Designing an antibody against a cytochrome b5 heme-binding domain

This site asks a binder to cover greasy side chains, including Phe, Tyr, Trp and Met, while accommodating nearby charges and exposed backbone. The target is a eukaryotic cytochrome b5 heme-binding domain-containing protein, and the binder is an antibody Fv.

Target: MERRLGAVELSKYNGRDEAPIYISVKGVVYDCSAAAEFYGPGASYHVFAGKEVSRCLAKMLISDEEANAGWCNLTEEHREALDEWSAKYNEKYPVVGRFLPDDQFEERGAAMEP

Starting design: VH: EVQLQQSGAELVRPGSSVKISCKGSGYKAFFSVPNWVKQRPGQGLEWIGQIAPGFNSINYNGKFKGKATLTADKSSSTAYMQLSSLTSEDSAVYFCASEDMFDSTGIAFWGQGTSVTVSS VL: DIVLTQSPASLTVSLGQRATISCRASESVLRGYITLLHWYQQKPGQPPKLLIYRASNLLSGIPARFSGSGSRTDFTLTINPVEADDVATYYCQQSVGSPSTFGGGTKLEIK

The predicted pose of the binder on its target:
């Protein structure tokens, strides 16, 4: 049975205090703990740990501001990049469950630059 | 499969600069993390830094800040390292070496090395 | 910086015997529950070649006579049995800290 994780629950899985590292891409939550070199505390991409990062990956941004926001307004180029990232995450990492967006998720994304 | 081809050997004078290129093939550039490693003759390996070209994320060994400048061009899958204010201490073989960002598996792909000789 | 101390600096073994190379880290190389310690082989005039990643995982294509073990700060590379092709210098590397660092190397010679 598939877990459903909102942003608050997902944020607990950020590699701190020996927690696993979960990252959501296109609404699918992956266990990325094998890549702790990159996503763990103090690592270059730690901003992504415990978050929905579709916008970040699509736009190639290490950005807390772009995390946990809808990605419906991306350009075609950004959507293609996101699909490549999503395919790679699905290839490399076990699925934990699905991301459960809050009521503002899509509105936050729509207000951001594509 | 994955291949890294570095630019050729350099013989340069003290105080000058040199820019080494590292062209990759057989992978998507924004999934890779190029590293640069120095090895002086008969000595061990010293990590200079790494660059994630898609994200423009650069980490330097503090010893090489001001000495090395890392850049990348993801459209050509090429990473660059510029060494400035060269001295005899910079005479070494410099490797570019790539890891992917998905599985902390260490540095699996290595270029052939570029010899830099700083001579008066 | 995390200092990796390899021992011995030089090791001579007979063909068919076991070679054991130690790497000791000045602080833990664990990030979360993942050990970020890797082993490389380097022959003269060649770039390093990855053998073992995350302490104990054999890279695809590397012979099974190579193995790695250890945890936190104490790590071992084992070559058993040693073959002539194994004459090289071996390095450990940590990727948990910034900067990443290498051990000083262990030169393996036959007989």
């Amino acid at each position: 049975m598939e877990r459903r994780l909102g942003a608050v629950e997902l944020s607990k899985y950020n590699g701190r205090d020996e927690a696993p590292i979960y990252i959501s891409v296109k609404g699918v939550v992956y266990d990325c703990s094998a890549a702790a070199e990159f996503y763990g505390p103090g690592a270059s991409y730690h901003v992504f740990a415990g978050k929905e990062v579709s916008r970040c990956l699509a736009k190639m941004l290490i950005s807390d501001e772009e995390a946990n926001a809808g990605w419906c307004n991306l350009t075609e180029e950004h959507r293609e990049a996101l699909d490549e990232w999503s395919a790679k995450y699905n290839e490399k990492y076990p699925v934990v469950g699905r991301f459960l967006p809050d009521d503002q998720f899509e509105e936050r994304g729509a207000a951001m630059e594509p | 499969e994955v291949q890294l081809q570095q630019s050729g050997a350099e013989l340069v004078r003290p105080g000058s600069s040199v820019k080494i290129s590292c062209k990759g093939s057989g992978y998507k550039a924004f999934f890779s993390v190029p590293n640069w490693v120095k090895q002086r003759p008969g000595q061990g390996l010293e990590w200079i830094g790494q660059i994630a070209p898609g994200f423009n994320s650069i980490n330097y060994n503090g010893k090489f800040k001001g000495k090395a400048t890392l850049t990348a061009d993801k459209s050509s899958s090429t990473a660059y390292m510029q060494l400035s204010s060269l001295t005899s201490e910079d005479s070494a073989v410099y490797f570019c070496a790539s890891e992917d960002m998905f599985d902390s598996t260490g540095i699996a792909f290595w270029g052939q090395g570029t010899s830099v000789t700083v001579s008066s | 910086d995390i200092v990796l101390t390899q021992s011995p600096a030089s090791l001579t073994v007979s063909l068919g015997q076991r070679a054991t190379i130690s790497c000791r880290a000045s602080e833990s190389v664990l990030r979360g529950y993942i050990t970020l310690l890797h082993w490389y082989q380097q022959k003269p005039g060649q770039p390093p070649k990855l053998l073992i990643y995350r302490a104990s995982n054999l890279l695809s294509g590397i012979p099974a006579r190579f193995s790695g073990s250890g945890s936190r700060t104490d790590f071992t590379l084992t070559i058993n049995p040693v073959e002539a092709d194994d004459v090289a210098t071996y390095y450990c590397q940590q990727s948990v800290g910034s900067p990443s660092t290498f051990g000083g190397g262990t030169k393996l010679e036959i007989k």

All structures and binding changes are computed by a model, not measured. Numbering runs sequentially along each chain. Binder residues are marked heavy or light, and unmarked three-letter names belong to the target.

1. Should we expect heavy serine 57 to aspartate, heavy methionine 101 to arginine and light isoleucine 34 to leucine to boost binding? The serine grazes Ser44, Tyr45 and Ile62, the methionine lies against Phe38, Tyr45 and Trp85, and the isoleucine meets Ser33 and Ala36. Result: No, a large decline is predicted, with no reliable pose. Burying arginine's charge among aromatic rings may be costly.

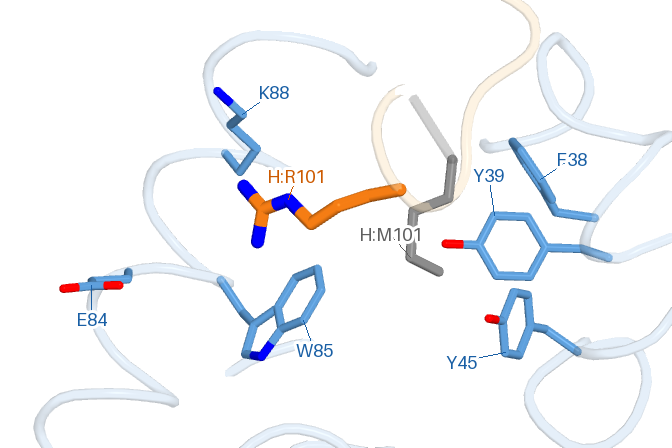
Heavy methionine 101 to arginine near Phe38, Tyr45 and Trp85, with the old side chain gray, the new orange and the target blue. The close-ups each come from a single predicted structure, whose polar contacts are dashed; the discussion ignores those that don't recur across predictions.

2. Should heavy phenylalanine 31 to leucine, heavy phenylalanine 55 to tyrosine and heavy aspartate 103 to arginine bind worse than the running best? The first ring covers Glu84, Trp85 and Lys88, the second nestles among Tyr45, Phe48, Met60, Leu61, Ile62 and Trp85, and the aspartate skims Ala34, Ala35 and Tyr93. Result: Yes, far worse in the model, which cannot place it convincingly. That greasy pocket may reject a hydroxyl.

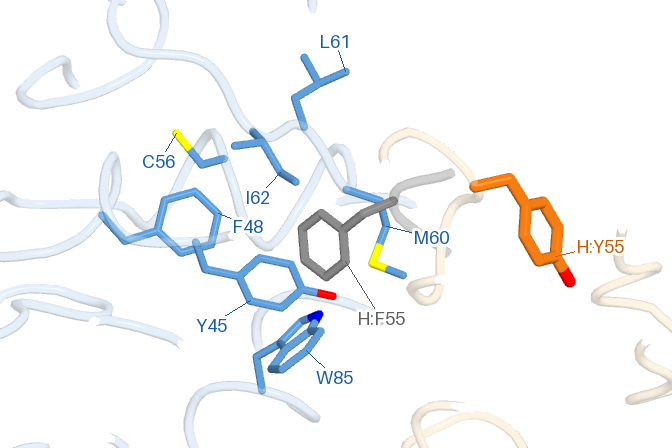
Heavy phenylalanine 55 to tyrosine near Phe48 and Leu61, overlaid on the earlier pose.

3. Do heavy glutamate 99 to proline, heavy serine 104 to tryptophan and light tyrosine 33 to lysine improve affinity? The glutamate touches Phe38 near like-charged Glu37, the serine hydrogen-bonds to the backbone of Ala34, Ala36 and Glu37, and the tyrosine brushes Glu18, Pro20 and Ser33. Result: No, predicted affinity drops sharply, and the pose is uncertain. Tryptophan may crowd the backbone, and proline could distort heavy CDR3.

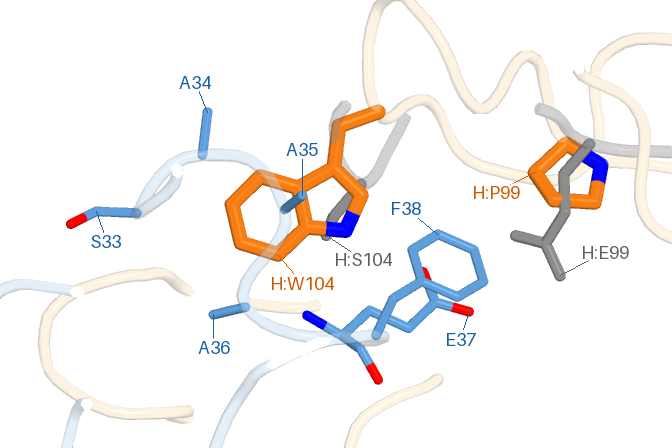
Heavy serine 104 to tryptophan and glutamate 99 to proline near Ala34 and Glu37, overlaid on the earlier pose.

4. Should we expect a boost from heavy lysine 28 to asparagine, heavy aspartate 103 to glutamate and light serine 95 to aspartate? The lysine salt-bridges Glu84, the aspartate skims Ala34, Ala35 and Tyr93, and the serine hydrogen-bonds to Glu37. Result: No, little change is predicted. Heavy Glu103 salt-bridges Lys92, but heavy Asn28 only hydrogen-bonds to Glu84, and light Asp95 puts like charge beside Glu37. Gains and losses may cancel.

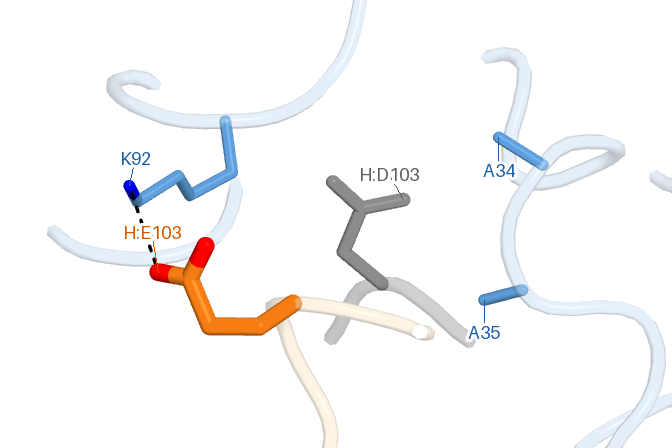
Heavy aspartate 103 to glutamate near Ala34, Ala35 and Lys92.

5. Should heavy aspartate 100 to isoleucine, light tyrosine 33 to leucine and light leucine 36 to alanine weaken binding? The aspartate grazes Phe38 and Lys92, the tyrosine brushes Glu18, Pro20 and Ser33, and the leucine rests on Glu37. Result: Yes, predicted binding is far worse, without a dependable pose. Lost packing on Glu37 may contribute.

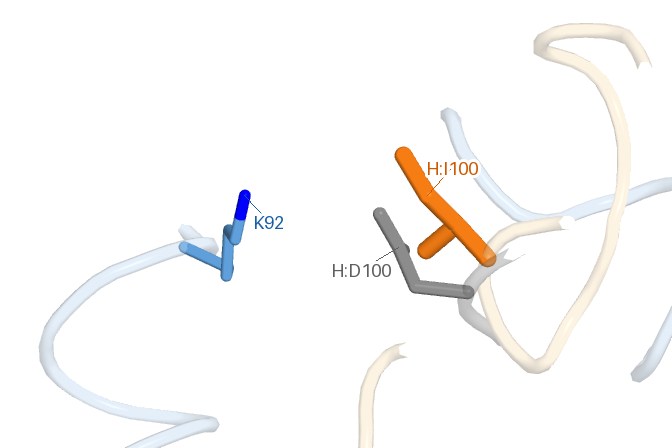
Heavy aspartate 100 to isoleucine near Lys92, overlaid on the earlier pose.

6. Does affinity improve with heavy phenylalanine 30 to serine, heavy glutamate 99 to aspartate and light arginine 54 to glycine? The ring touches Met60, the glutamate meets Phe38 near Glu37, and the arginine skims Ala34. Result: No, predicted affinity is steady. Heavy Ser30 still touches Met60, heavy Asp99 remains near Glu37, and light Gly54 makes no lasting contact. The ring seems dispensable.

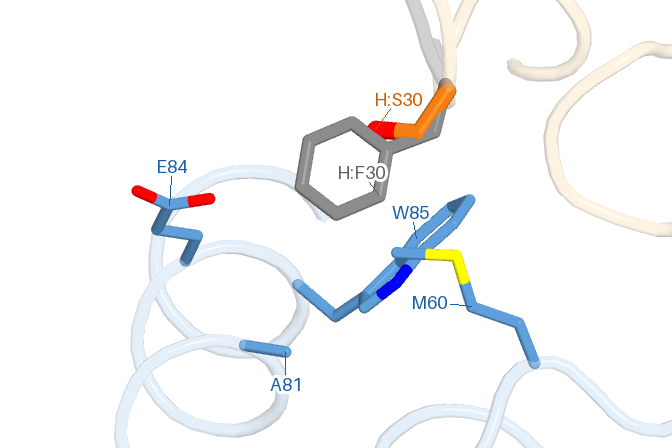
Heavy phenylalanine 30 to serine near Met60 and Trp85.

7. Should we expect heavy phenylalanine 31 to threonine, heavy phenylalanine 102 to serine and light leucine 36 to tyrosine to boost binding? The first ring covers Glu84, Trp85 and Lys88, the second contacts Trp85, Lys88, Tyr89, Lys92 and Tyr93, and the leucine rests on Glu37. Result: No, the model predicts a steep decline and settles on no pose. Small polar residues probably cannot replace two broad rings.

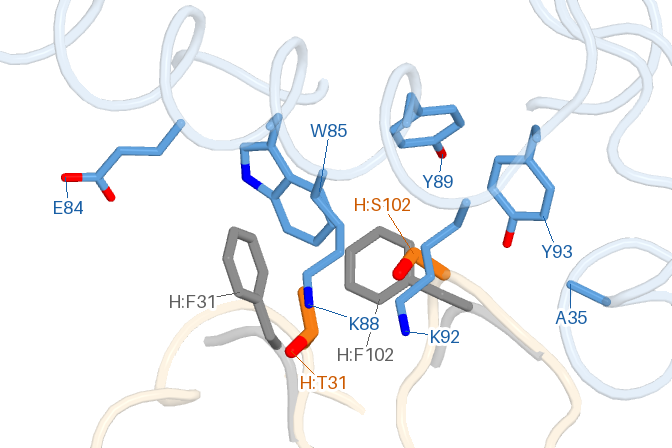
Heavy phenylalanine 102 to serine and phenylalanine 31 to threonine near Trp85, Lys88 and Tyr93.

8. Should heavy phenylalanine 55 to tyrosine, light isoleucine 34 to valine and light leucine 36 to tyrosine bind worse? The ring fills the greasy pocket, the isoleucine meets Ser33 and Ala36, and the leucine touches Glu37. Result: Yes, much worse by prediction, with no trustworthy pose. Both tyrosines appear in earlier losses, so either could be responsible.

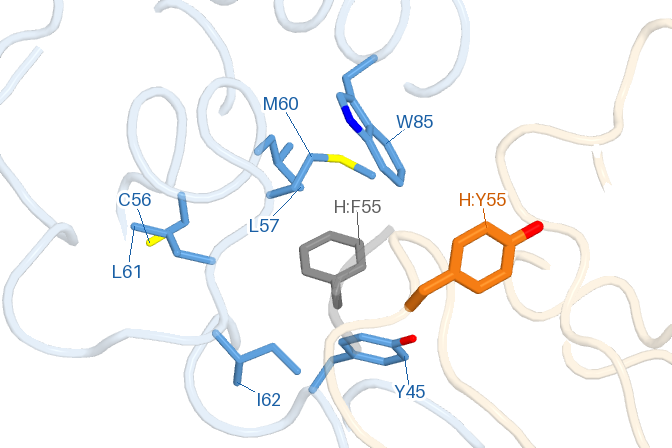
Heavy phenylalanine 55 to tyrosine near Tyr45, Leu57 and Ile62, overlaid on the earlier pose.

9. Do heavy glycine 54 to phenylalanine, heavy serine 104 to leucine and light tyrosine 33 to phenylalanine improve affinity? The glycine grazes Met60, the serine bonds to backbone around Ala34, and the tyrosine brushes Glu18, Pro20 and Ser33. Result: No, computed affinity falls steeply. Heavy Phe54 meets Met60 and heavy Leu104 meets Ala34, Ala35 and Tyr93, but light Phe33 loses touch. The pose shifts and several hydrogen bonds vanish, suggesting too much bulk.

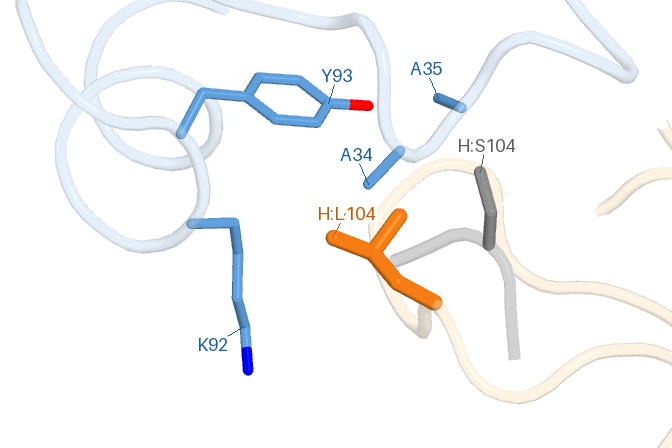
Heavy serine 104 to leucine near Ala34 and Tyr93, with the old binder overlaid on the new pose.

10. Should we expect a boost from heavy phenylalanine 30 to isoleucine, heavy glycine 54 to alanine and light serine 98 to asparagine? The ring touches Met60, the glycine grazes it, and the serine has no lasting contact. Result: Yes, a boost is predicted, and this design becomes the running best. Heavy Ile30 keeps Met60 and joins heavy Ala54 against Trp85, while light Asn98 stays clear. Covering more of the tryptophan probably helps.

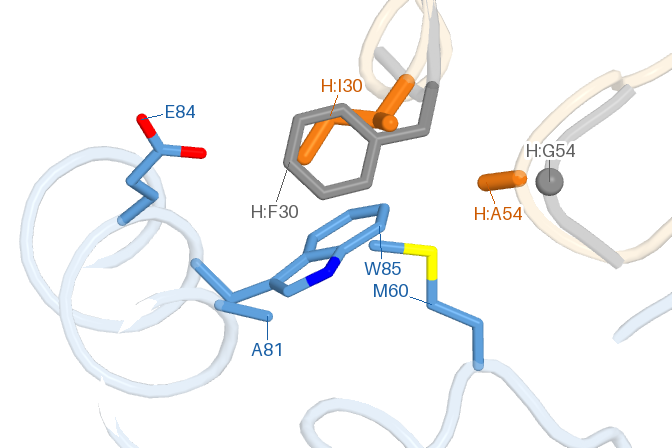
Heavy phenylalanine 30 to isoleucine and glycine 54 to alanine near Met60 and Trp85.

11. Should heavy valine 33 to isoleucine, light glycine 32 to asparagine and light isoleucine 34 to leucine weaken binding? The valine touches Phe38, the glycine has no steady partner, and the isoleucine meets Ser33 and Ala36. Result: No, predicted binding improves, and all three carry forward. Heavy Ile33 keeps Phe38, light Leu34 covers Ala34 and Ala36, and light Asn32 touches Ala36 and hydrogen-bonds to Gly15's backbone. These gains may outweigh contacts lost by heavy Met101 and light Arg31.

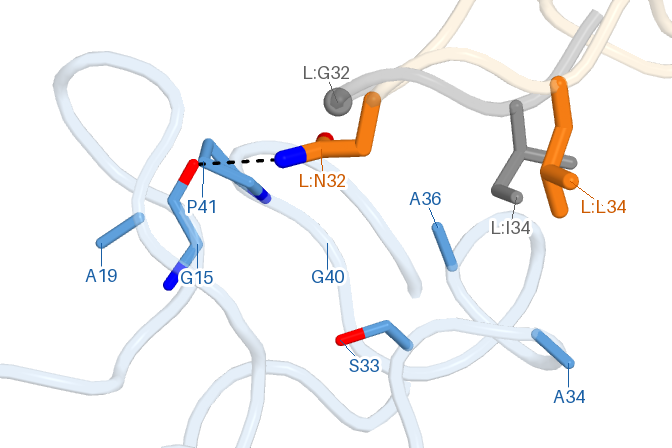
Light isoleucine 34 to leucine and glycine 32 to asparagine near Gly15, Ala34 and Ala36.

12. Does affinity improve with heavy serine 57 to asparagine, heavy methionine 101 to isoleucine and light glycine 97 to asparagine? The serine grazes Ser44, Tyr45 and Ile62, the methionine contacts Tyr45 and Trp85, and the glycine stays clear. Result: No, modelled affinity holds steady. Heavy Ile101 keeps both partners, suggesting that nonpolar character suffices. Heavy Asn57 hydrogen-bonds to Ser44 and packs against Tyr45 and Ile62, while heavy Ala52 loses Tyr45.

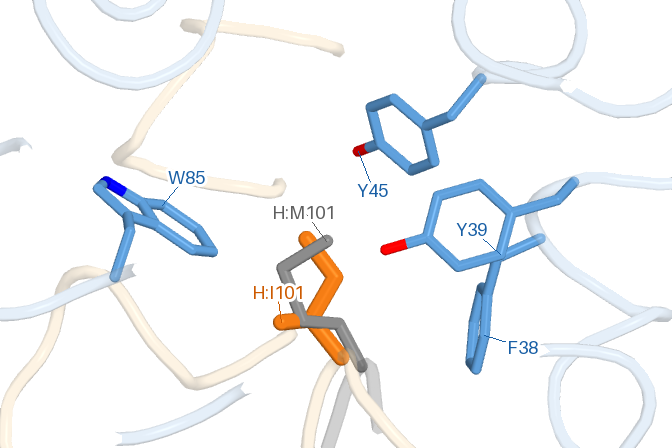
Heavy methionine 101 to isoleucine near Tyr45 and Trp85.

13. Should we expect heavy phenylalanine 31 to tyrosine, heavy phenylalanine 55 to tyrosine and heavy serine 57 to glycine to boost binding? The first ring covers Glu84, Trp85 and Lys88, the second fills the pocket, now including Leu57, and the serine grazes its edge. Result: No, expect a large decline. Heavy Tyr31 keeps Trp85 and Lys88, but heavy Tyr55 loses its pocket contacts, plausibly because its hydroxyl fits poorly.

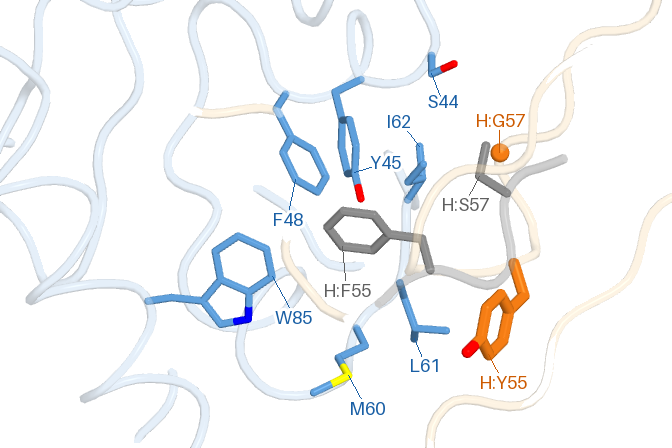
Heavy phenylalanine 55 to tyrosine and serine 57 to glycine near Ser44, Tyr45 and Ile62.

14. Should heavy aspartate 100 to valine, heavy phenylalanine 102 to tyrosine and light arginine 31 to serine bind worse? The aspartate skims Phe38 and Lys92, the ring lies among Trp85, Tyr89 and Tyr93, and the arginine touches Ala36 and bonds to Glu37's backbone. Result: Yes, far worse in the model, with the pose unresolved. Another hydroxyl may be unwelcome, or the aspartate may support its loop.

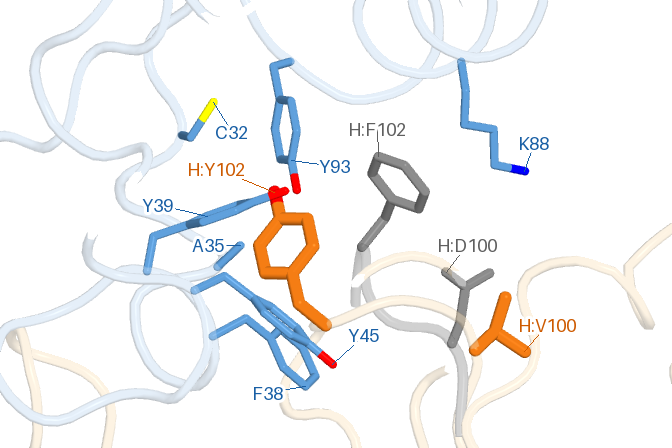
Heavy phenylalanine 102 to tyrosine and aspartate 100 to valine near Phe38 and Tyr93, overlaid on the earlier pose.

15. Do heavy phenylalanine 31 to histidine, heavy phenylalanine 55 to leucine and light arginine 31 to lysine improve affinity? The rings cover Trp85 and its neighbours, and the arginine meets Ala36 and Glu37. Result: No, predicted affinity plunges. Heavy His31 only grazes Glu84 and Trp85, heavy Leu55 loses Leu57, Leu61 and Trp85, and light Lys31 bonds to Pro41's backbone. Thinner hydrophobic packing is the likely cause.

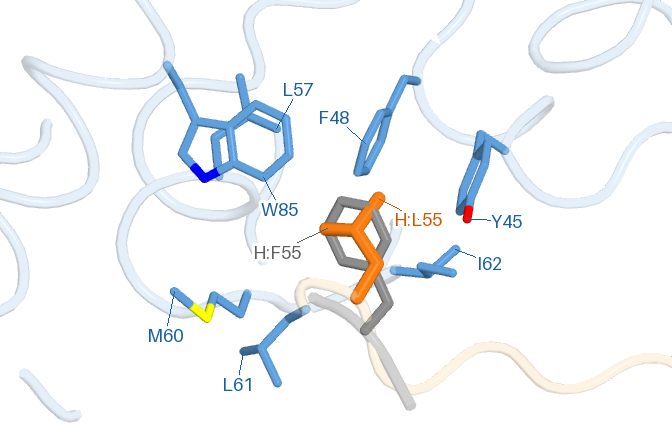
Heavy phenylalanine 55 to leucine near Leu57, Leu61 and Trp85.

16. Should we expect a boost from heavy alanine 52 to serine, light arginine 31 to valine and light asparagine 32 to glutamine? The alanine touches Tyr45, while the other two touch Ala36 and bond to the backbone of Glu37 and Gly15, respectively. Result: No, little change is predicted. Heavy Ser52 keeps Tyr45, and light Val31 keeps only Ala36. Light Gln32 bonds to the backbone of both Gly15 and Ala19, perhaps compensating.

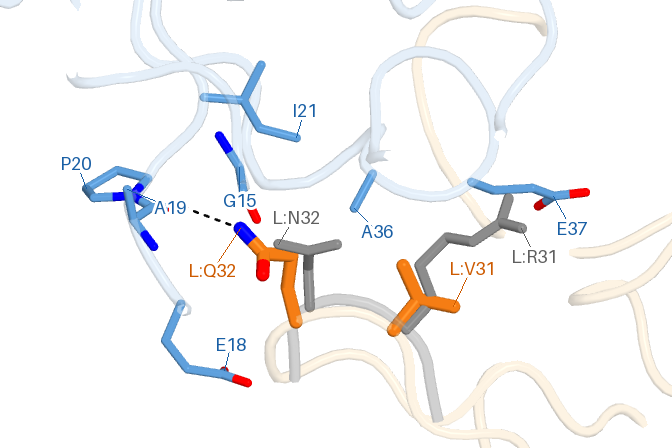
Light asparagine 32 to glutamine and arginine 31 to valine near Gly15, Ala19 and Ala36.

Design 11, which includes the substitutions of design 10, is the overall best. It is predicted to bind far better than the start, with a confidently modelled interface.

Final design: VH: EVQLQQSGAELVRPGSSVKISCKGSGYKAIFSIPNWVKQRPGQGLEWIGQIAPAFNSINYNGKFKGKATLTADKSSSTAYMQLSSLTSEDSAVYFCASEDMFDSTGIAFWGQGTSVTVSS VL: DIVLTQSPASLTVSLGQRATISCRASESVLRNYLTLLHWYQQKPGQPPKLLIYRASNLLSGIPARFSGSGSRTDFTLTINPVEADDVATYYCQQSVGNPSTFGGGTKLEIK

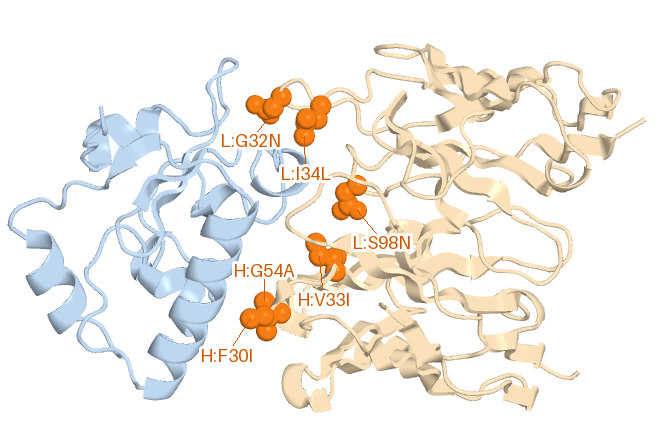
The final complex, target pale blue and binder pale orange, with changed side chains as orange spheres.

The predictions favor phenylalanine at heavy 31, 55 and 102, surrounding Trp85, with heavy 55 filling the greasy pocket. They favor modest nonpolar side chains at heavy 30, 33, 54 and 101, leucine at light 34 and 36, and small or amide-bearing backbone partners at heavy 104 and light 32, respectively. They weigh against shrinking those rings or adding hydroxyls to them, placing charge at heavy 101, and adding bulk at heavy 104. Because substitutions always come in threes, each single-position preference remains an inference.